Substitutions in a minibinder against SwrAA

The target was the Bacillus swarming motility protein SwrAA, or possibly one domain of it.

Target sequence: MGKKSSTIRKKIFEQLFQEMKKRDNSLHLSNVRVYKGVQFFCIYLANYTEIKHIDEICKIVIEDFFQYLLNNQKQNGMSLSDMKKTISAIQEITNVSSCEHLFDFSLSNLSLWAKLK

Starting minibinder sequence: NLPPVDRPMRRLFRASSRAARILEREEEEARRSGSSSAARIARMERRFSGIASLFFALLEEPESQ

Computed backbone of the complex, before any changes:
């Protein structure tokens, strides 16, 4: 990708992550593993989505991110516990409602991802 | 259509995992010195900010020129 595209994506990442820090009233980001996970989330958003502002983050986006983490668990260095804590922090910071259905995104749902393109 | 982890993402994951282990070890040592929450957060921010910057720098290097 060209320099301009990466520069724009970096700016989006910085804006998203700074807003996450501002809204982190319970200091979830004082935990190293949660900090890593939330940074991954903001990089994921900047790189794979068209989201530019924290208020655009919805339940589906968070569910897709959780599935992305699960699909790449061997490589990302996150336990399931780390993932759940990260998702819980994201939900609280973004004020998105319950993610109880996140575990309904099993491997059997991957074909739906292809159709949703 | 989420792709397999590409090379920049693999580097991000590895660097972030290493940084987390280092910070956890340093946290145990810093606790004896009475480090504040703000100081610990600043240390994390410095290490992870560098990693994020490296990720985006890798995206700027096109394979063809």
């Amino acid at each position: 990708m060209g320099k301009k595209s990466s520069t724009i994506r970096k700016k989006i990442f910085e804006q998203l992550f700074q807003e996450m820090k501002k809204r982190d009233n319970s200091l979830h980001l004082s935990n190293v593993r949660v900090y890593k996970g939330v940074q991954f989330f903001c990089i994921y958003l900047a790189n794979y989505t068209e989201i530019k502002h924290i208020d655009e983050i919805c339940k589906i986006v968070i569910e897709d991110f959780f599935q992305y983490l699960l699909n790449n668990q061997k490589q990302n260095g996150m336990s399931l516990s780390d993932m759940k804590k990260t998702i819980s922090a994201i939900q609280e910071i973004t004020n998105v409602s319950s993610c109880e259905h996140l575990f309904d995104f099993s491997l059997s749902n991957l074909s739906l991802w292809a159709k949703l393109k | 259509n989420l792709p397999p982890v590409d090379r920049p993402m693999r580097r991000l994951f590895r660097a972030s995992s290493r940084a987390a282990r280092i910070l956890e070890r340093e946290e145990e040592e810093a606790r004896r010195s009475g480090s504040s929450s703000a100081a610990r957060i600043a240390r994390m921010e410095r290490r992870f900010s560098g990693i994020a910057s490296l990720f985006f720098a890798l995206l700027e290097e096109p394979e063809s020129q």

All structures and effects on binding described here came from computation, and none was measured in an experiment.

The first trial, D6E, gave a far poorer predicted binder than the starting design. D6 sat in a loop near the binder's N-terminus and only grazed the target's Y48. Glutamate kept the charge and added a single methylene, yet the variant could not be placed reliably on the target. So faint a contact did not explain so large a loss, and the starting design remained the current lead.

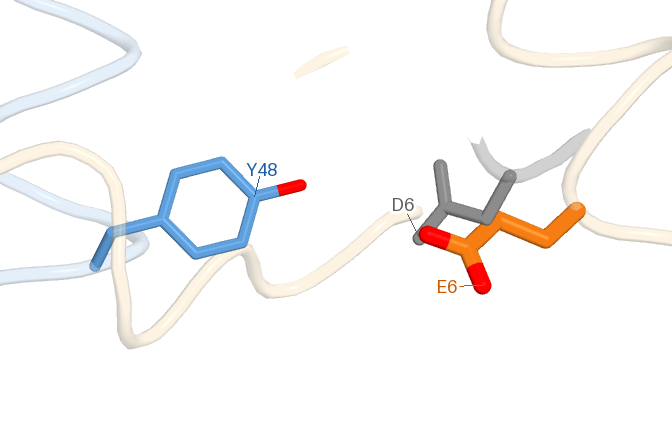
D6E beside the target's Y48, with the old side chain in gray, the new one in orange and target residues in blue. The close-ups each come from a single predicted structure, whose polar contacts are dashed; the text follows the consensus of the predictions, so the two can differ.

With F55R, in helix 2, the design was expected to be a much weaker binder. The phenylalanine had rested against the target's I43 and N47, whereas arginine only brushed those residues and Y48. The binder's M9 picked up a contact with the target's I43, and its F56 one with A46, but these did not compensate. A charged, flexible side chain was probably a poor cover for the nonpolar surface of I43. F55 was kept.

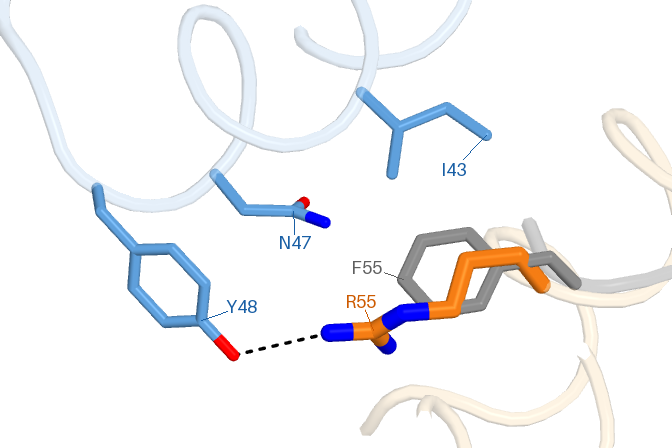
F55R with the target's I43, N47 and Y48.

S53N also made a far poorer predicted binder and was dropped. The serine, in helix 2, had made only marginal contact with the target's K10, and with asparagine no dependable model of the complex emerged. Asparagine is bulkier and generally less comfortable in a helix, which may have mattered, but the old contact alone did not account for the result.

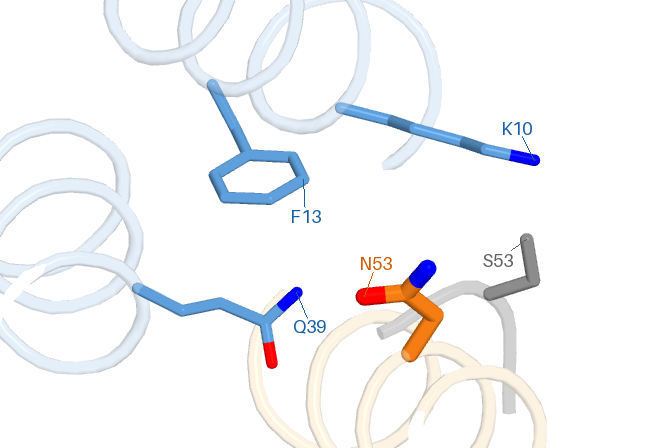
S53N with the target's K10, F13 and Q39.

V5H was expected to bind about as well as the current lead. In the binder's N-terminal loop, valine had lain against the target's N72 and Q75, while histidine lay against Y48 instead. Elsewhere, the binder's F13 gained a contact with the target's Y68, and its I41 lost one with S30. The loop seemed able to trade one resting place for another at little cost, and the substitution was not carried forward.

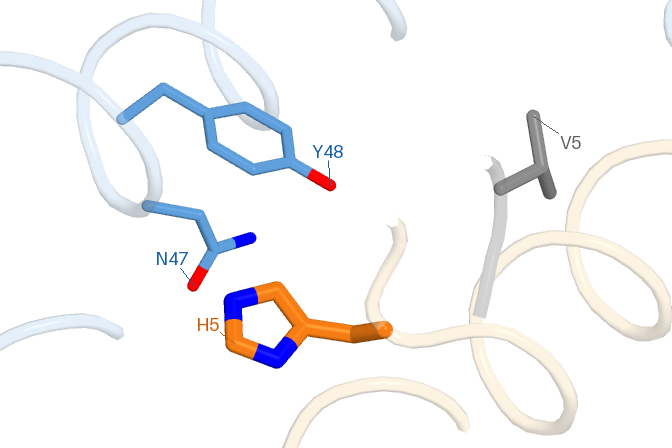
V5H with the target's N47 and Y48.

The next trial, E60D, produced a better predicted binder. Late in helix 2, the glutamate had packed against the target's K3 and S6 and formed a hydrogen bond to T7. The shorter aspartate formed a hydrogen bond to S6 instead. The binder's F56 gave up its backbone hydrogen bond to that serine, and its S53 gained a hydrogen bond to the target's K10. A shorter acidic side chain may have let this end of the helix settle into a more favorable polar arrangement. The E60D design became the current lead.

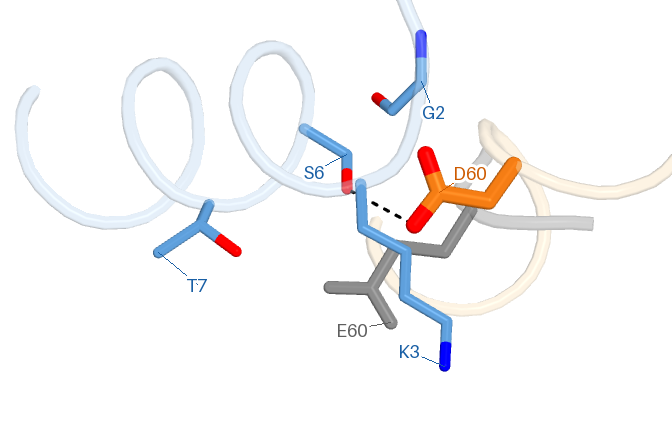
E60D with the target's G2, K3, S6 and T7.

Adding I41Y to it gave a design expected to be a far weaker binder. I41, in helix 2, had packed against the target's S30, and the tyrosine variant had no trustworthy bound position. One possibility was that a long, rigid ring could not fit where the compact isoleucine had, although there was no reliable structure in which to check this. The isoleucine stayed.

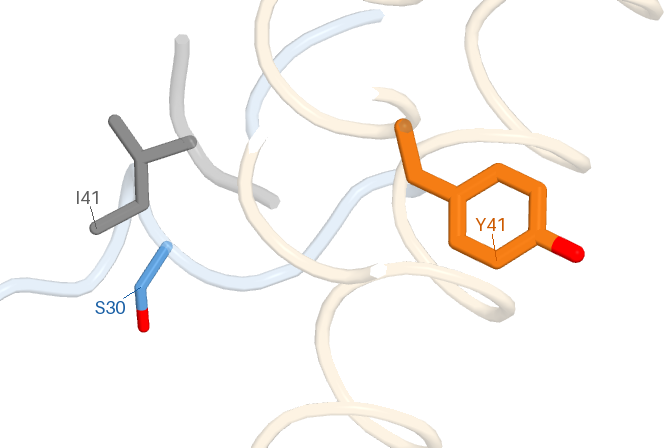
I41Y beside the target's S30.

F56K was likewise a much poorer predicted binder than the current lead. From helix 2, F56 had lain against the target's R9, K10, F13 and I43, a site formed by two hydrophobic side chains and two long basic ones. With lysine, the complex could no longer be modelled with confidence. The substitution removed a broad nonpolar face and would have brought a positive charge close to R9 and K10, and either could have caused the loss. It was discarded.

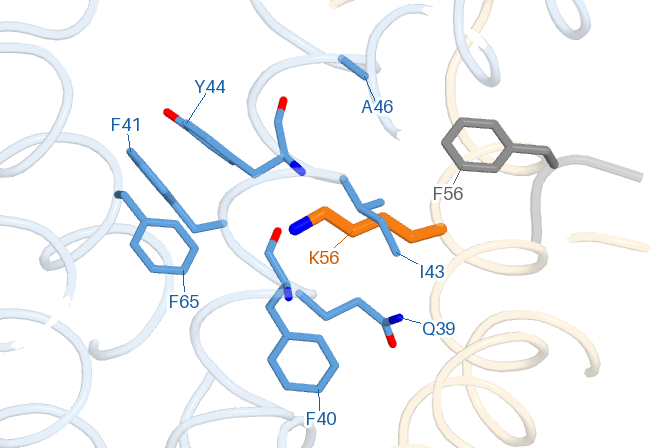
F56K with target residues including Q39, F40, I43 and A46.

The charge reversal E45K, also in helix 2, left the design a far poorer predicted binder. The glutamate had formed a salt bridge with the target's K21 while packing against Y35. No convincing bound arrangement was found for the lysine variant. Turning an attraction to K21 into a repulsion was the likeliest cause, and E45 was retained.

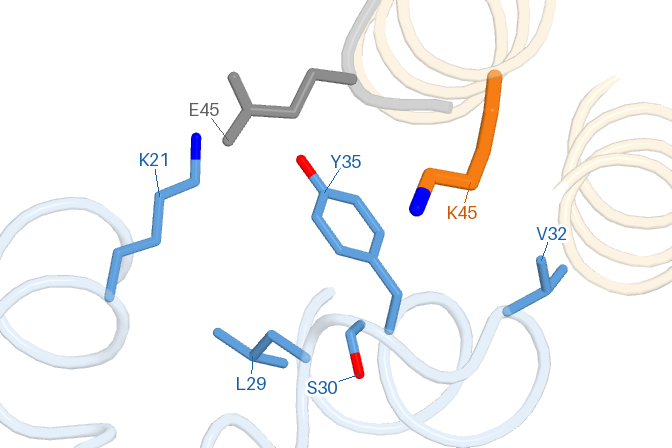
E45K with the target's K21, L29, S30, V32 and Y35.

In helix 1, M9I yielded a design expected to be a much weaker binder. In the current lead, the methionine reached two target tyrosines, Y48 and Y68, whereas the isoleucine variant could not be positioned with any certainty. Both side chains are hydrophobic, so shape was the more plausible problem. Isoleucine is shorter and branches next to the backbone, and it may have lacked the reach and flexibility to fit against the rings. M9 was kept.

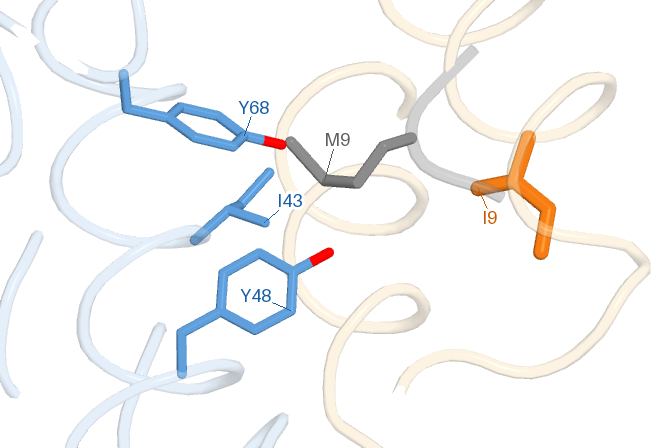
M9I with the target's I43, Y48 and Y68.

D60W was a poorer predicted binder and did not replace the current lead. Tryptophan packed against the target's K3 and S6, but the aspartate's hydrogen bond to S6 disappeared, as did the one between the binder's S53 and the target's K10. Of the three residues seen at position 60, aspartate fared best, suggesting that this polar patch favored a short hydrogen-bonding group over a larger side chain.

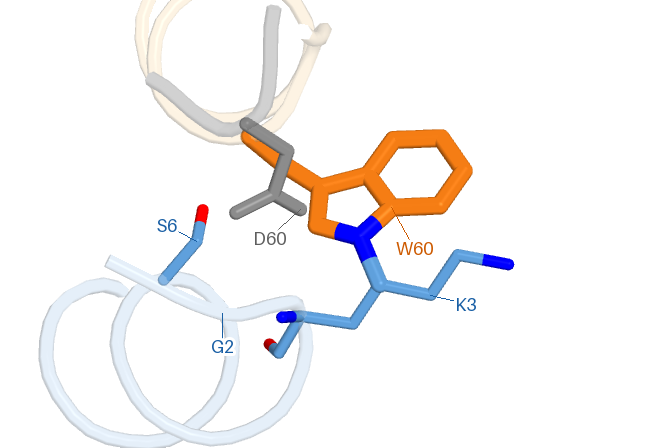
D60W with the target's G2, K3 and S6.

When S16D was tried, the result was expected to be a far weaker binder. Serine and aspartate both packed against the target's K36 and F40 from helix 1, and the new carboxylate formed no salt bridge with the lysine. The binder's E24 gained a contact with the target's V32, while its M9 lost the one with Y68. The cost may have come from holding an unpaired charge against an aromatic ring, in a spot better suited to a small neutral residue. The serine remained.

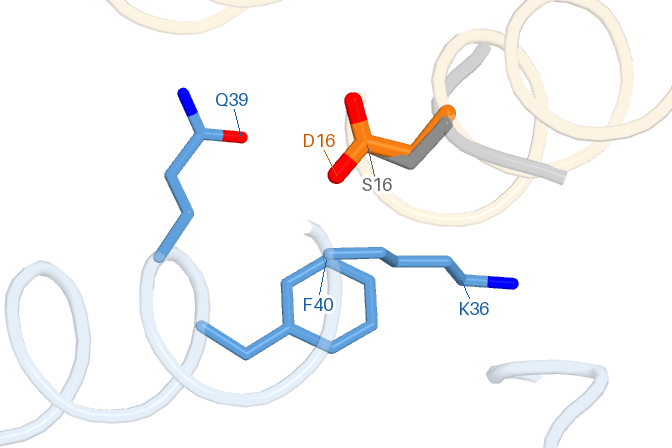
S16D with the target's K36, Q39 and F40.

A20Q, one turn further along helix 1, made a better predicted binder. Alanine had scarcely reached the target's V32, R33 and K36. Glutamine packed against V32 and R33 and formed a hydrogen bond to K36, while the binder's S17 lost its own hydrogen bond to that lysine. The longer side chain appeared to fill unused space and still give K36 a polar partner. The design carrying A20Q/E60D became the current lead.

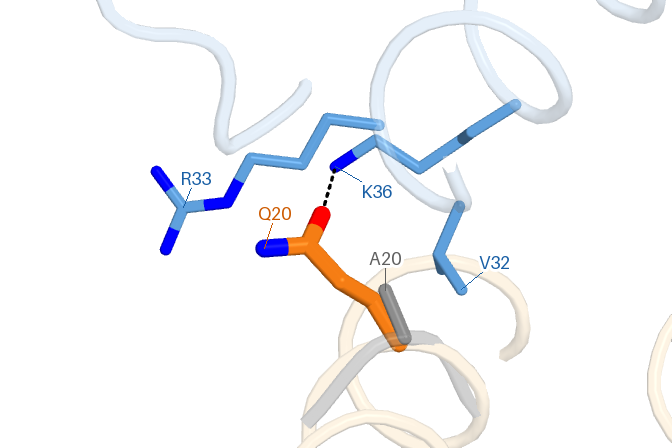
A20Q with the target's V32, R33 and K36.

On that background, M9R was expected to be a weaker binder and was set aside. Arginine kept the contact with the target's Y68 and added a hydrogen bond to N72, but it lost the packing that methionine had made against Y48. Unlike the isoleucine variant, this one still had a well-defined bound position. Together, the two trials suggested that position 9 needed both a long, flexible side chain and a nonpolar character to engage the pair of tyrosines.

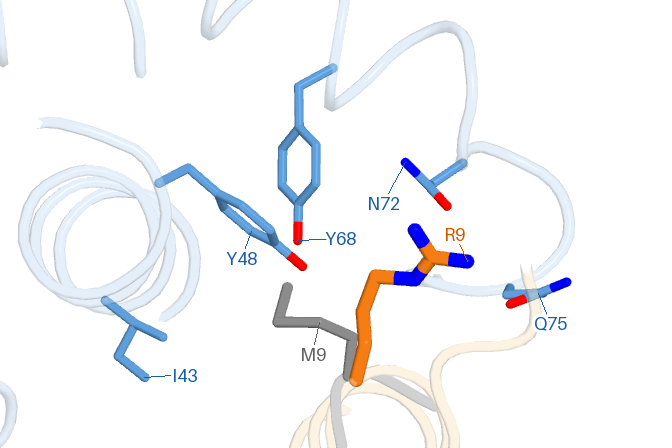
M9R with the target's I43, Y48, Y68, N72 and Q75.

R40F gave a better predicted binder. The arginine, in helix 2, had only skimmed the target's S30, whereas phenylalanine packed against V32. That target valine was already contacted by the binder's Q20, L23, M44 and F48, so the ring probably extended a mostly hydrophobic cluster around it. The substitution was carried forward, and the current lead now held A20Q/R40F/E60D.

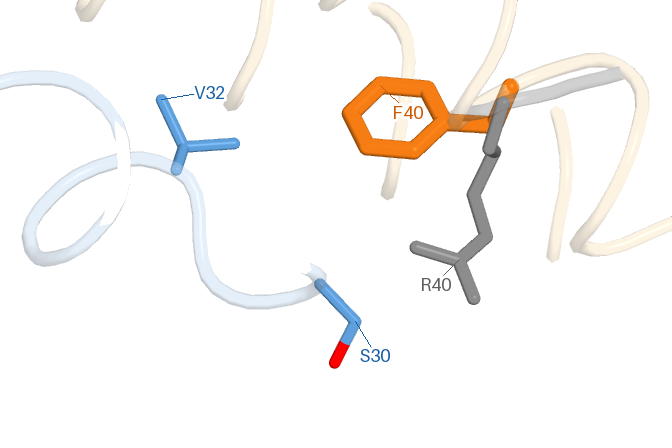
R40F with the target's S30 and V32.

With S64R, the design was neither a better nor a poorer predicted binder to any clear degree. Position 64 lay in the binder's C-terminal loop, and neither serine nor arginine made a lasting contact with the target. The added length and charge apparently had nothing to act on, and the current lead was unchanged.

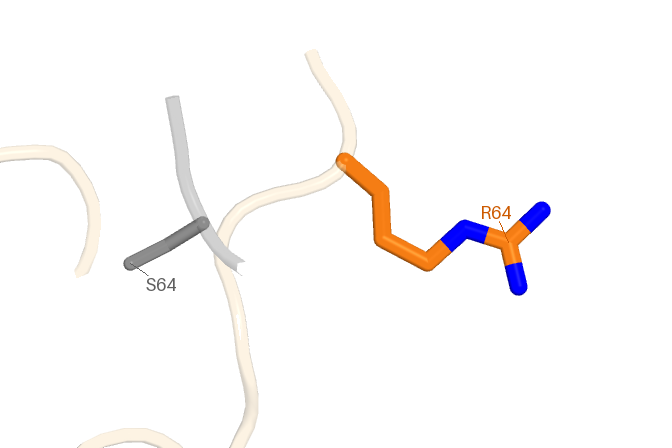
S64R, with no target residue close enough to be drawn.

Back in helix 2, F48H was expected to be a much weaker binder. F48 had packed against the target's V32, Y35 and K36, and its backbone formed a hydrogen bond to Q39. The histidine variant lacked a reliable bound structure. Although histidine is also aromatic, its ring is smaller and more polar, and it probably could not stand in for phenylalanine against this largely nonpolar surface. F48 stayed in place.

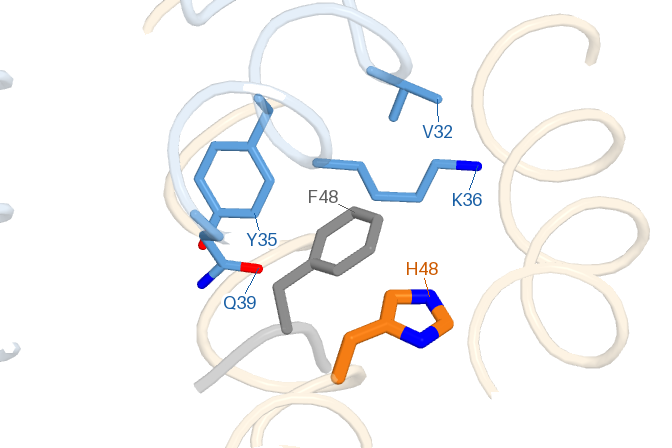
F48H with the target's V32, Y35, K36 and Q39.

V5I was about as good a predicted binder as the current lead and was not adopted. Valine and isoleucine both rested on the target's N72, so the extra carbon found no new partner. As with histidine earlier, this loop position accepted a change without gaining from it.

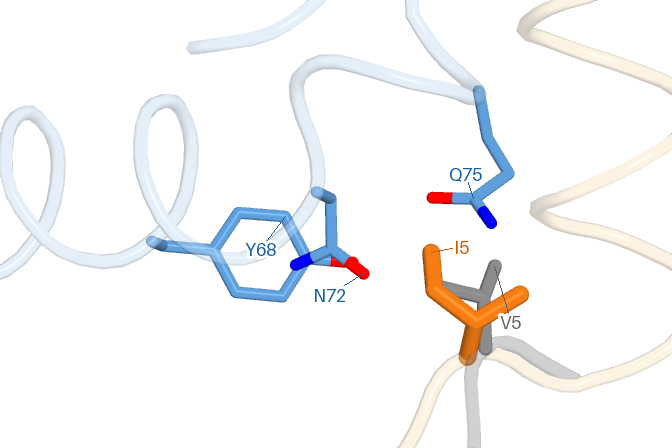
V5I with the target's Y68, N72 and Q75.

The best design overall carried A20Q/R40F/E60D. It was a far better predicted binder than the starting design, and its interface was modelled with confidence.

Final minibinder sequence: NLPPVDRPMRRLFRASSRAQRILEREEEEARRSGSSSAAFIARMERRFSGIASLFFALLDEPESQ

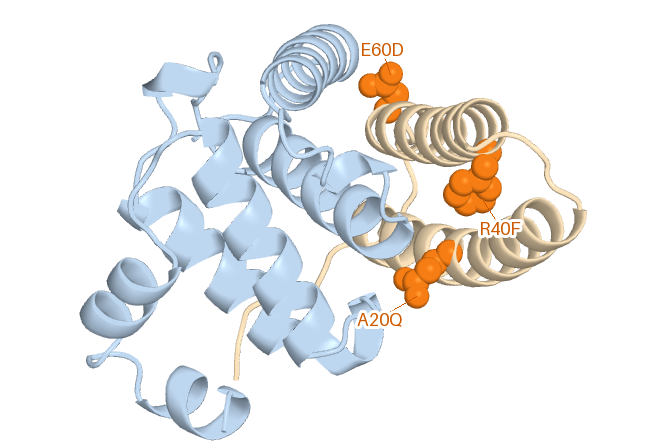
The whole final complex, with the target in pale blue, the binder in pale orange and the side chains that differ from the start as orange spheres.

Against SwrAA, the predictions favored a row of phenylalanines along binder helix 2: F40 on the target's V32, F48 on V32, Y35 and K36, F55 on I43 and N47, and F56 on R9, K10, F13 and I43. In helix 1, they favored a flexible, nonpolar methionine at position 9 against the target's Y48 and Y68. The binder's L12, F13, L23 and M44 also packed on the target, and its E24 formed a salt bridge with R33, but none of these was varied.

The favored polar residues closely matched their partners on the target: an acidic residue at binder position 45 facing K21, a glutamine at 20 reaching K36, a short aspartate at 60 beside S6, and a small neutral serine at 16 against K36 and F40. Binder positions 5 and 64 tolerated the changes tried without benefit. The predictions argued against charged or more polar replacements at binder positions 48, 55 and 56, isoleucine or arginine at 9, an acid at 16, a positive charge at 45, and large rings at 41 and 60. They also favored leaving the binder's D6 and S53 alone, a reminder that a residue with little visible contact was not necessarily free to change.